The binder covered an exposed strand of GDP-mannose pyrophosphatase from Coprothermobacter, together with the helix beside it and a few residues near the end of the chain.

Target sequence: MFKGKFLELELIQEKYEVVRRPAAVGALVYWCSQEKIVMVKHKRPAVNDWVWEIVAGIVEPGESLINAVEREVMEEVGLTVKSVVGLGSFYPTPGYSDEVIHLFYVEADNSKLNRNDTDEDLEPFALKIEDVWKLEHKDMKTLLSLYLSKAKGLLKNMNNG

Starting binder, 94 residues: GLTAEEVAERFIEEVKKALEEGSSFVYFEVDDVEVAFNLKAKDFSVEDLTSDDFLDFFARALYVIVKPDDPDITFEEFKEELKEVFEEFKEENQ

Computed backbone of the complex, before any changes:
Amino acid sequence: MFKGKFLELELIQEKYEVVRRPAAVGALVYWCSQEKIVMVKHKRPAVNDWVWEIVAGIVEPGESLINAVEREVMEEVGLTVKSVVGLGSFYPTPGYSDEVIHLFYVEADNSKLNRNDTDEDLEPFALKIEDVWKLEHKDMKTLLSLYLSKAKGLLKNMNNG
Amino acid sequence: GLTAEEVAERFIEEVKKALEEGSSFVYFEVDDVEVAFNLKAKDFSVEDLTSDDFLDFFARALYVIVKPDDPDITFEEFKEELKEVFEEFKEENQ
Repeated sequence: MFKGKFLELELIQEKYEVVRRPAAVGALVYWCSQEKIVMVKHKRPAVNDWVWEIVAGIVEPGESLINAVEREVMEEVGLTVKSVVGLGSFYPTPGYSDEVIHLFYVEADNSKLNRNDTDEDLEPFALKIEDVWKLEHKDMKTLLSLYLSKAKGLLKNMNNG
Repeated sequence: GLTAEEVAERFIEEVKKALEEGSSFVYFEVDDVEVAFNLKAKDFSVEDLTSDDFLDFFARALYVIVKPDDPDITFEEFKEELKEVFEEFKEENQ
């Protein structure tokens, strides 16, 4: 059994290798004053690649989901959350992990983007929604958040009304 | 499903509760739709409940709840109904 800072490896029922993870939040962020989606480009060691992602992070002990969203948005892209809509809760990889991620559409603002967390290789980018769809997406929570937000009519798109 | 009036009235009750408690956010859940609004943000106050920005966001989040029971209601009609209820609340709290 391995216990790390971010995960724990366990063998259950003498057979199943399981990764234990804390709950996480993900936020598809709309920057209101700039009328743009804010994405992060994240260097991921496990795949040795830069990945386009929504804002995401672990829920801290005793922290509500909305407070986790507010904190992660401020830490990763420097915006103040105005409004949040839940998109649902999901298992990213139930075949070997108990992780649950809670996804949100978020409207937020500030005068500029800023990264306040220096522990991760990530950079925030503001993009028009049409350009977000053109990115090479390899992150499932990001695509799911985009499609759920579109299906719910949350994305401000002139063609969708 | 709920009517626009019922949705708006439930939200108003949550706004009143959050204001009394001094909460930073108003939390609102109905029929598995969860929303939260930052009460300390510049664009959200009792005076802004009838702003187009707030009404547009609120309506986008909650139209899915009303549409099944009133299938002919348009998005813009839903927004207008919300606005009417929120105008009444705003006037009562001047």

The binder's second strand paired with the target's through backbone hydrogen bonds at target Lys82, Val84 and Gly86. On one side lay the target helix bearing Ile66 and Glu70; on the other, the binder's second helix reached toward target Val85, Glu107 and Leu154. All structures and binding outcomes here were computed, and none was tested by experiment. Each trial modified the best design so far, called the baseline.

## Trial 1: Position 57

F57L replaced a phenylalanine in the binder's second helix that lay against target Ser83, Val85, Tyr105 and Glu107. The predicted hold on the target tightened, and this variant became the baseline.

Leu57 touched only target Lys82 and Ser83. Binder Arg60 moved from target Leu154 to Glu107, while binder Val64 gained contact with target Lys152 and Leu154. The gain may therefore have come from a better seating of the helix as a whole.

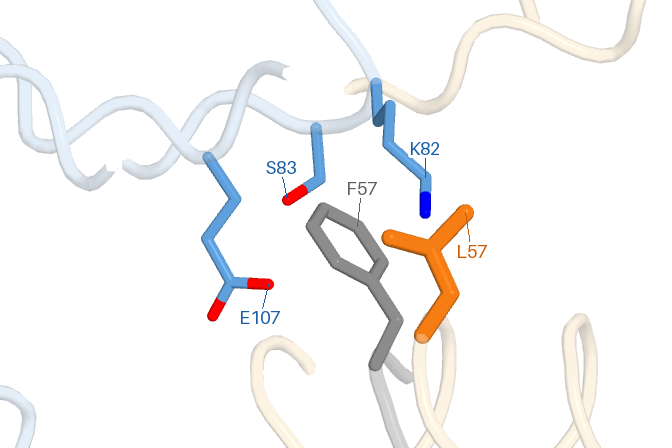
F57L near target Lys82, Ser83 and Glu107, with the old binder overlaid on the new pose, the old side chain gray, the new one orange and target residues blue. Only one of the repeated predictions is pictured each time, with dashes for its possible hydrogen bonds; the text counts only contacts that most of the models share.

## Trial 2: Both strands and two helices

F25H, E34L, D69G and F75Y were introduced together. Binder Phe25 had rested on target Ile66 and Glu70, and Glu34 had bonded to the backbone of target Gly86; Asp69 and Phe75 made no lasting contact. The variant was predicted to engage the target more tightly and became the baseline.

His25 formed a hydrogen bond to target Glu70, while Leu34 kept the backbone bond and covered target Ile66. Pairing a polar ring with a carboxylate and a hydrocarbon with a hydrocarbon plausibly helped, although no substitution was isolated.

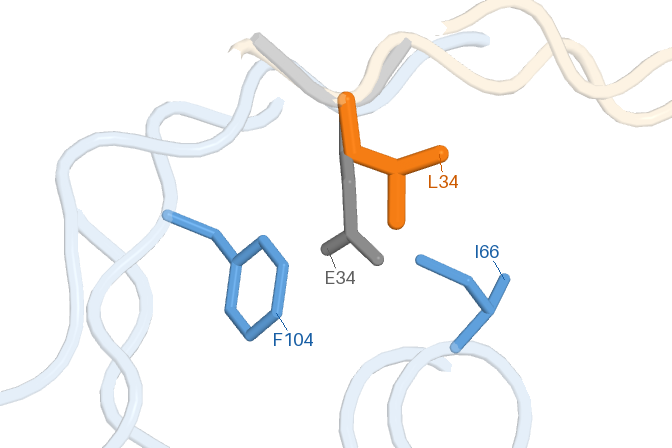
E34L beside target Ile66 and Phe104.

## Trial 3: Position 33

V33F enlarged a binder strand residue that only grazed target Val85, Gly86 and Lys152. The computed effect on binding was a reduction, so the baseline stood.

The ring merely brushed target Lys152, and binder Leu34 lost its contact with target Ile66. The added bulk apparently disturbed its neighbor without finding a surface of its own.

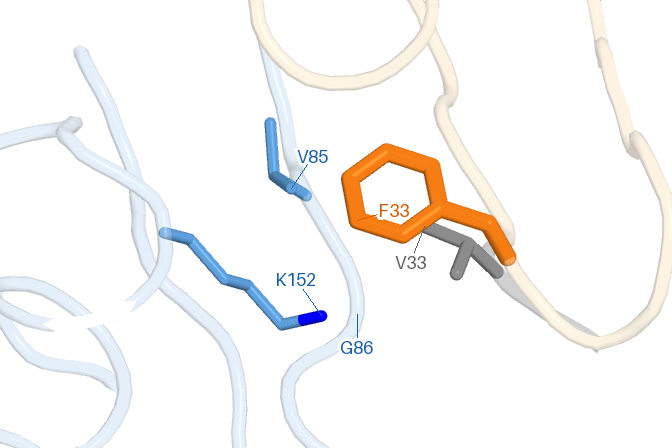
V33F near target Val85, Gly86 and Lys152.

## Trial 4: Three strand positions

Y27N, V33I and F37Y altered binder residues that respectively lay on target Ile66, skimmed the area around Val85, and lay on Ser83. The modelled hold loosened, and the substitutions were dropped.

Ile33 and Tyr37 reproduced the earlier contacts, but Asn27 no longer held any. Loss of the aromatic cover over target Ile66 was the likeliest cause.

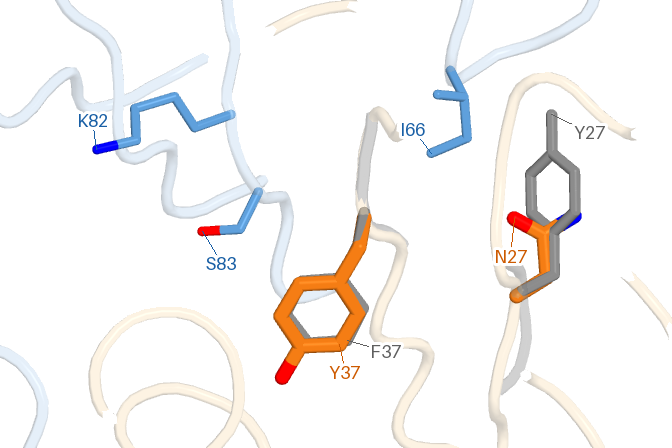
F37Y and Y27N with target Ile66, Lys82 and Ser83.

## Trial 5: The loop and second helix

A41I, R60F, A61M and V64K came next. Binder Ala41 had touched target Lys82, Arg60 had formed a salt bridge with Glu107, Ala61 had grazed Val85, and Val64 had nestled among Val85, Lys152 and Leu154. The variant was predicted to bind far less tightly than the baseline and was discarded.

No reliable bound arrangement emerged. Removing the salt bridge and putting a positive charge in a largely nonpolar site beside target Lys152 could both have contributed.

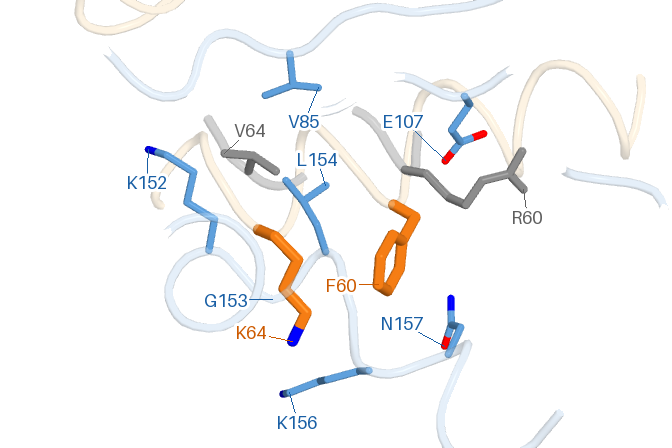
V64K and R60F, overlaid on the earlier pose, near target Val85, Glu107, Lys152 and Leu154.

## Trial 6: The pairing strand

V33Y, A36W, F37Q and N38H all fell on the binder's second strand. Val33 had been peripheral, Ala36 had touched target Ile66 and paired with Val84, Phe37 had covered Ser83, and Asn38 had bonded to the backbone of Val81 and Lys82. The predicted effect was a large reduction in binding, and the baseline was retained.

The complex could not be modelled with confidence. Strand pairing requires close approach, which tryptophan in place of alanine may have obstructed.

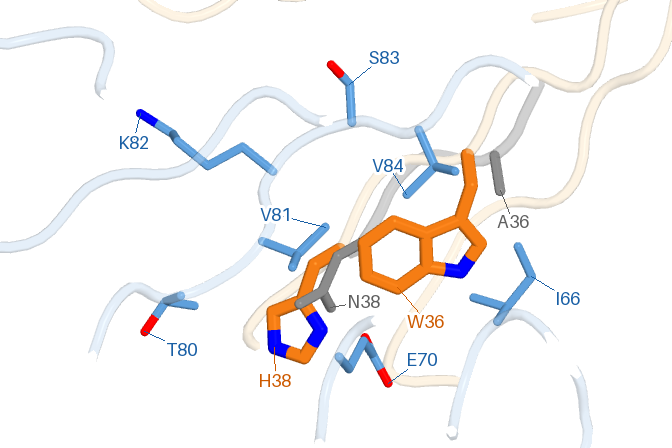
A36W and N38H with target Ile66, Glu70 and Thr80 through Val84.

## Trial 7: Both flanks

Y27F, L34Y, R60Q and A61V changed two binder residues resting on target Ile66, the arginine paired with target Glu107, and the alanine near target Val85. The predicted hold loosened greatly, so none was kept.

Tyr34 preserved its contacts and Val61 settled against target Val85, but Phe27 and Gln60 scarcely reached their partners. Neutral glutamine cannot form a salt bridge, which probably accounted for part of the loss.

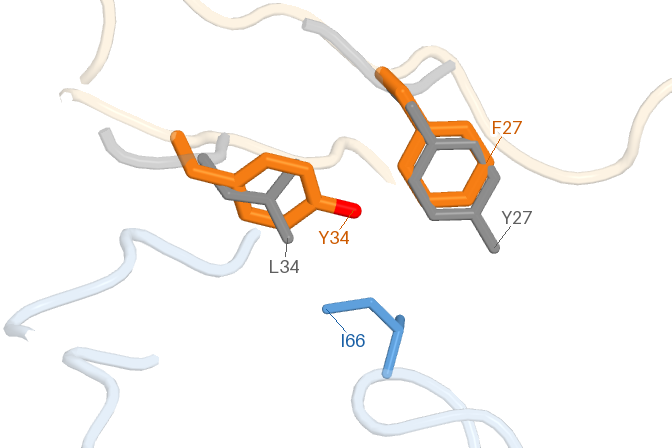
L34Y and Y27F beside target Ile66.

## Trial 8: Tryptophan at position 57

L57W replaced the binder leucine lying against target Lys82 and Ser83. The variant was predicted to engage the target about as tightly as the baseline, which stayed in place.

Trp57 leaned on target Lys82 and hydrogen-bonded to its backbone, perhaps offsetting the lost Ser83 contact. Since a large ring was tolerated, smaller size alone was unlikely to explain the earlier gain with leucine.

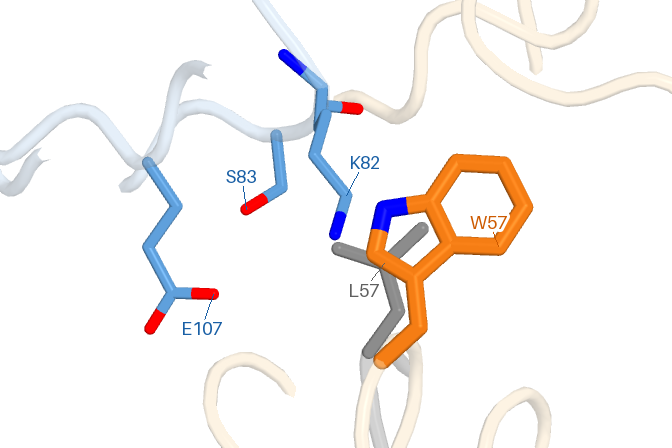
L57W near target Lys82, Ser83 and Glu107.

## Trial 9: Positions 25, 34 and 60

H25Q, L34M and R60N altered the binder's partners for target Glu70, Ile66 and Glu107, respectively. The computed effect was a large reduction in binding, and the variant was set aside.

Gln25 kept the hydrogen bond to target Glu70 without the ring's packing, and Met34 reached both target Ile66 and Phe104. Asn60 offered a hydrogen bond in place of the salt bridge, and binder Ala41 left target Lys82. Hydrogen bonds alone seemingly did not make up for the lost charge pairing and packing.

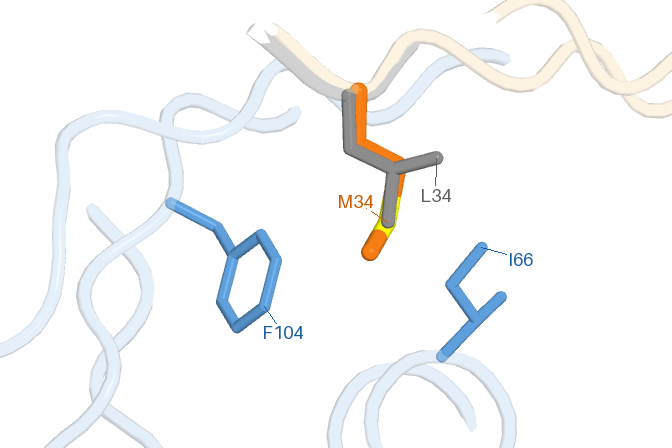
L34M beside target Ile66 and Phe104.

## Trial 10: Strand and helix together

A36F and N38Y changed binder residues paired with target Val84 and Lys82, while L57E and R60L changed those touching target Lys82, Ser83 and Glu107. The modelled hold weakened sharply, leaving the baseline unchanged.

No dependable pose was found. Two new rings may have crowded the paired strands, and the helix had exchanged a positive charge for a negative one near acidic target Glu107.

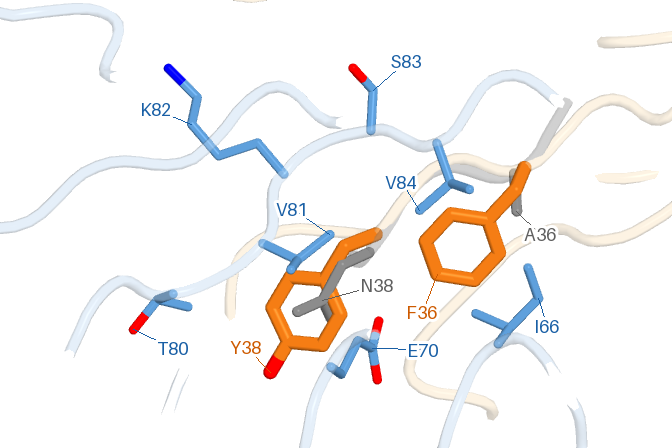
N38Y and A36F, overlaid on the earlier pose, with target Ile66, Glu70 and Thr80 through Val84.

## Trial 11: Positions 25, 36 and 41

H25F, A36M and A41L replaced the binder histidine bonded to target Glu70 and the alanines touching target Ile66 and Lys82. The variant was predicted to engage the target much less tightly and was not kept.

Met36 maintained the strand pairing and added packing on target Val84. However, Phe25 could not hydrogen-bond to target Glu70, and Leu41 lost target Lys82. These losses may have outweighed the extra nonpolar contact.

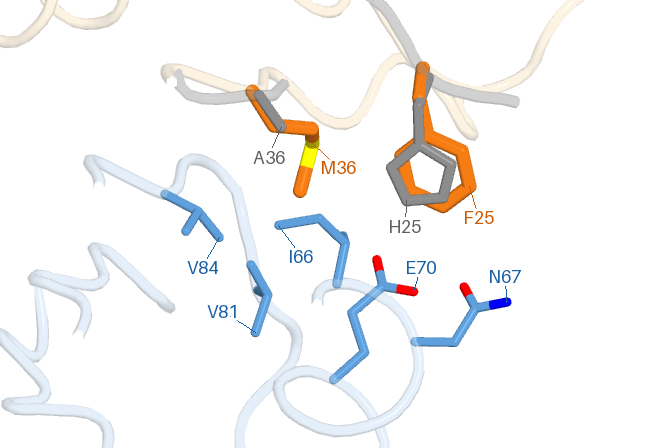
A36M and H25F with target Ile66, Glu70, Val81 and Val84.

## Trial 12: Four scattered positions

L2K, H25P, V33L and Y75F were combined. Binder His25 had bonded to target Glu70, Val33 had made only glancing contact, and Leu2 and Tyr75 had made nothing steady. The predicted effect was a large loss of binding, so the baseline remained.

The binder could not be placed reliably. Proline was a reasonable suspect, because it cannot donate a hydrogen bond to target Glu70 and tends to disrupt strands.

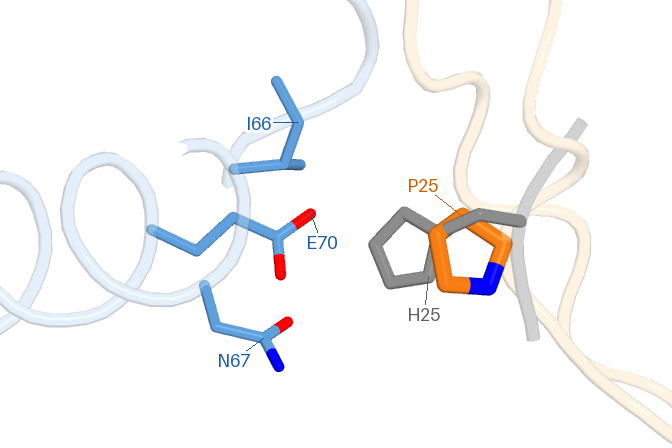
H25P, overlaid on the earlier pose, near target Ile66, Asn67 and Glu70.

## Trial 13: Lysine at position 57

L57K alone changed the binder leucine that touched target Lys82 and Ser83. The predicted hold loosened drastically, and leucine was retained.

No convincing complex resulted. Repulsion from target Lys82 was the likely reason, since uncharged leucine and tryptophan had both been accommodated beside it.

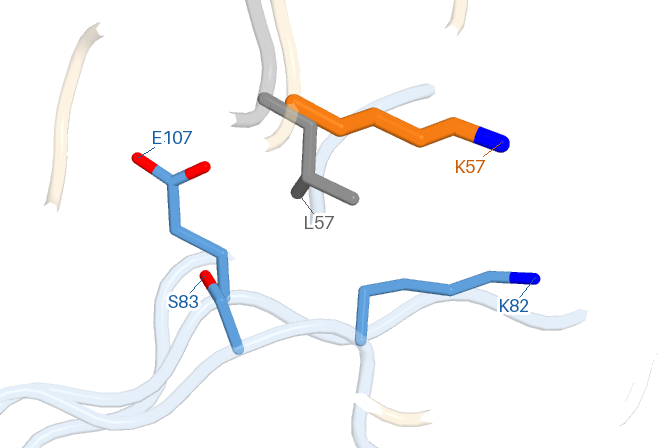
L57K near target Lys82, Ser83 and Glu107.

## Trial 14: Nonpolar contacts

Y27Q, V35N, A36G and V64L were applied together. Binder Tyr27 and Ala36 had touched target Ile66, Val35 had touched Val85, and Val64 had met Val85, Lys152 and Leu154. The variant was predicted to bind far less tightly and was discarded.

Its position on the target was uncertain. Nonpolar packing was probably stripped from both faces of the sheet, and glycine may also have made the pairing strand too flexible.

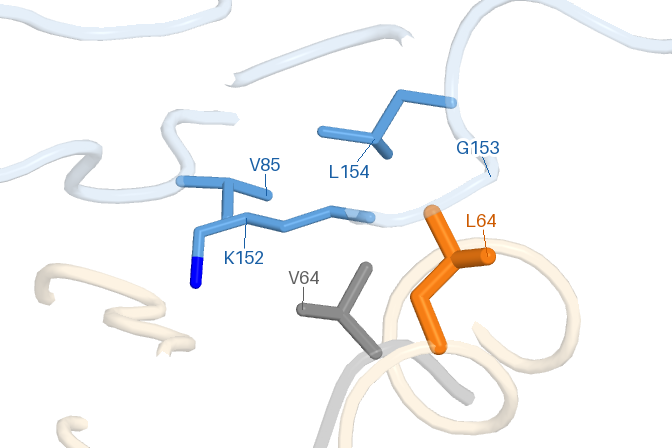
V64L, overlaid on the earlier pose, near target Val85, Lys152, Gly153 and Leu154.

## Trial 15: Positions 37, 38 and 57

F37W, N38M and L57P replaced binder residues gathered around target Val81, Lys82 and Ser83. The computed effect was a large reduction in binding, and the baseline stood.

With no trustworthy pose, the cause remained open. Methionine lacks asparagine's hydrogen-bonding amide, tryptophan needs more room, and proline can distort a helix.

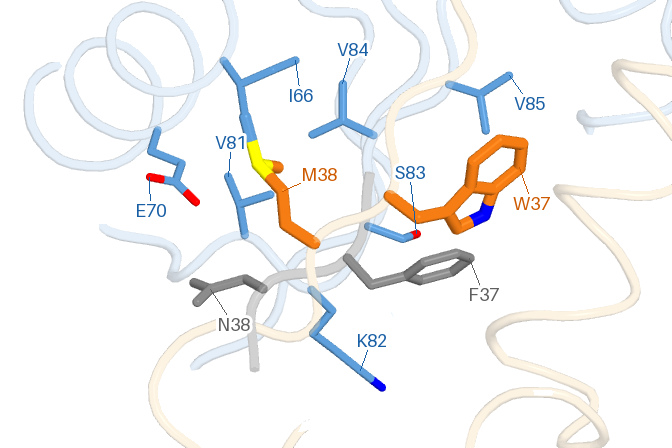
N38M and F37W with target Ile66, Glu70 and Val81 through Val85.

## Trial 16: Positions 42, 57 and 61

K42M, L57Q and A61P were introduced together. Binder Lys42 had sat near the like charge of target Lys82, Leu57 had touched Lys82 and Ser83, and Ala61 had grazed Val85. The predicted hold tightened, and the variant became the baseline.

Met42 lay against target Lys82, Pro61 rested on Val85, and Gln57 only brushed Lys82. Binder Asn38 switched its hydrogen bond from the target Val81 backbone to Glu70. Relief of charge repulsion plausibly helped, though the substitutions were not separated. Proline, despite its usual cost in a helix, was tolerated here.

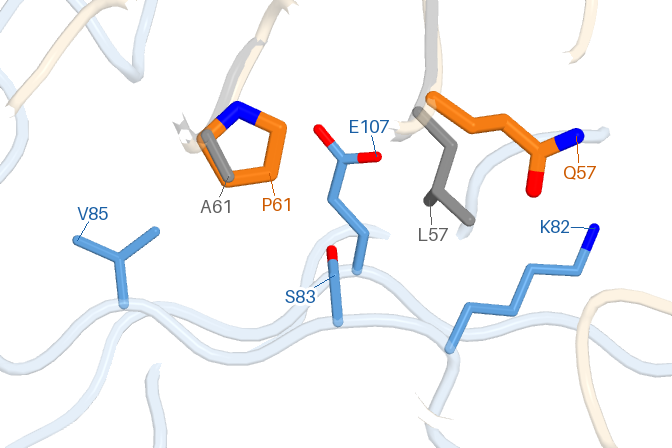
L57Q and A61P near target Lys82, Ser83, Val85 and Glu107.

## The design and its target

The best design overall carried F25H, E34L, K42M, F57Q, A61P, D69G and F75Y. It was predicted to bind far better than the starting design, with a confidently modelled interface.

Final sequence: GLTAEEVAERFIEEVKKALEEGSSHVYFEVDDVLVAFNLKAMDFSVEDLTSDDFLDQFARPLYVIVKPGDPDITYEEFKEELKEVFEEFKEENQ

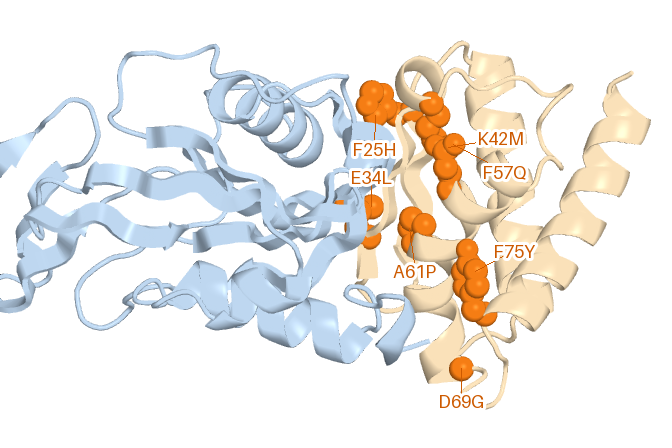
The final complex, with the target pale blue, the binder pale orange and side chains that differ from the start as orange spheres.

The predictions favored a binder strand paired through positions 34, 36 and 38 with target Gly86, Val84 and Lys82. Target Ile66 was best served by nonpolar cover from binder Tyr27, Leu34 and a small Ala36, and target Glu70 by hydrogen bonds from His25 and Asn38. On the other face, binder Phe37 covered target Ser83, compact Val35, Pro61 and Val64 surrounded target Val85, and Arg60 supplied the countercharge to target Glu107. Near target Lys82, uncharged side chains at binder positions 41, 42 and 57 were preferred.

Single substitutions argued against lysine at binder position 57 and phenylalanine at 33. Less directly, since the evidence came from combined substitutions, the predictions also disfavored replacing binder Arg60, Ala36 or Asn38, removing the ring at 27, or giving up the polar ring at 25.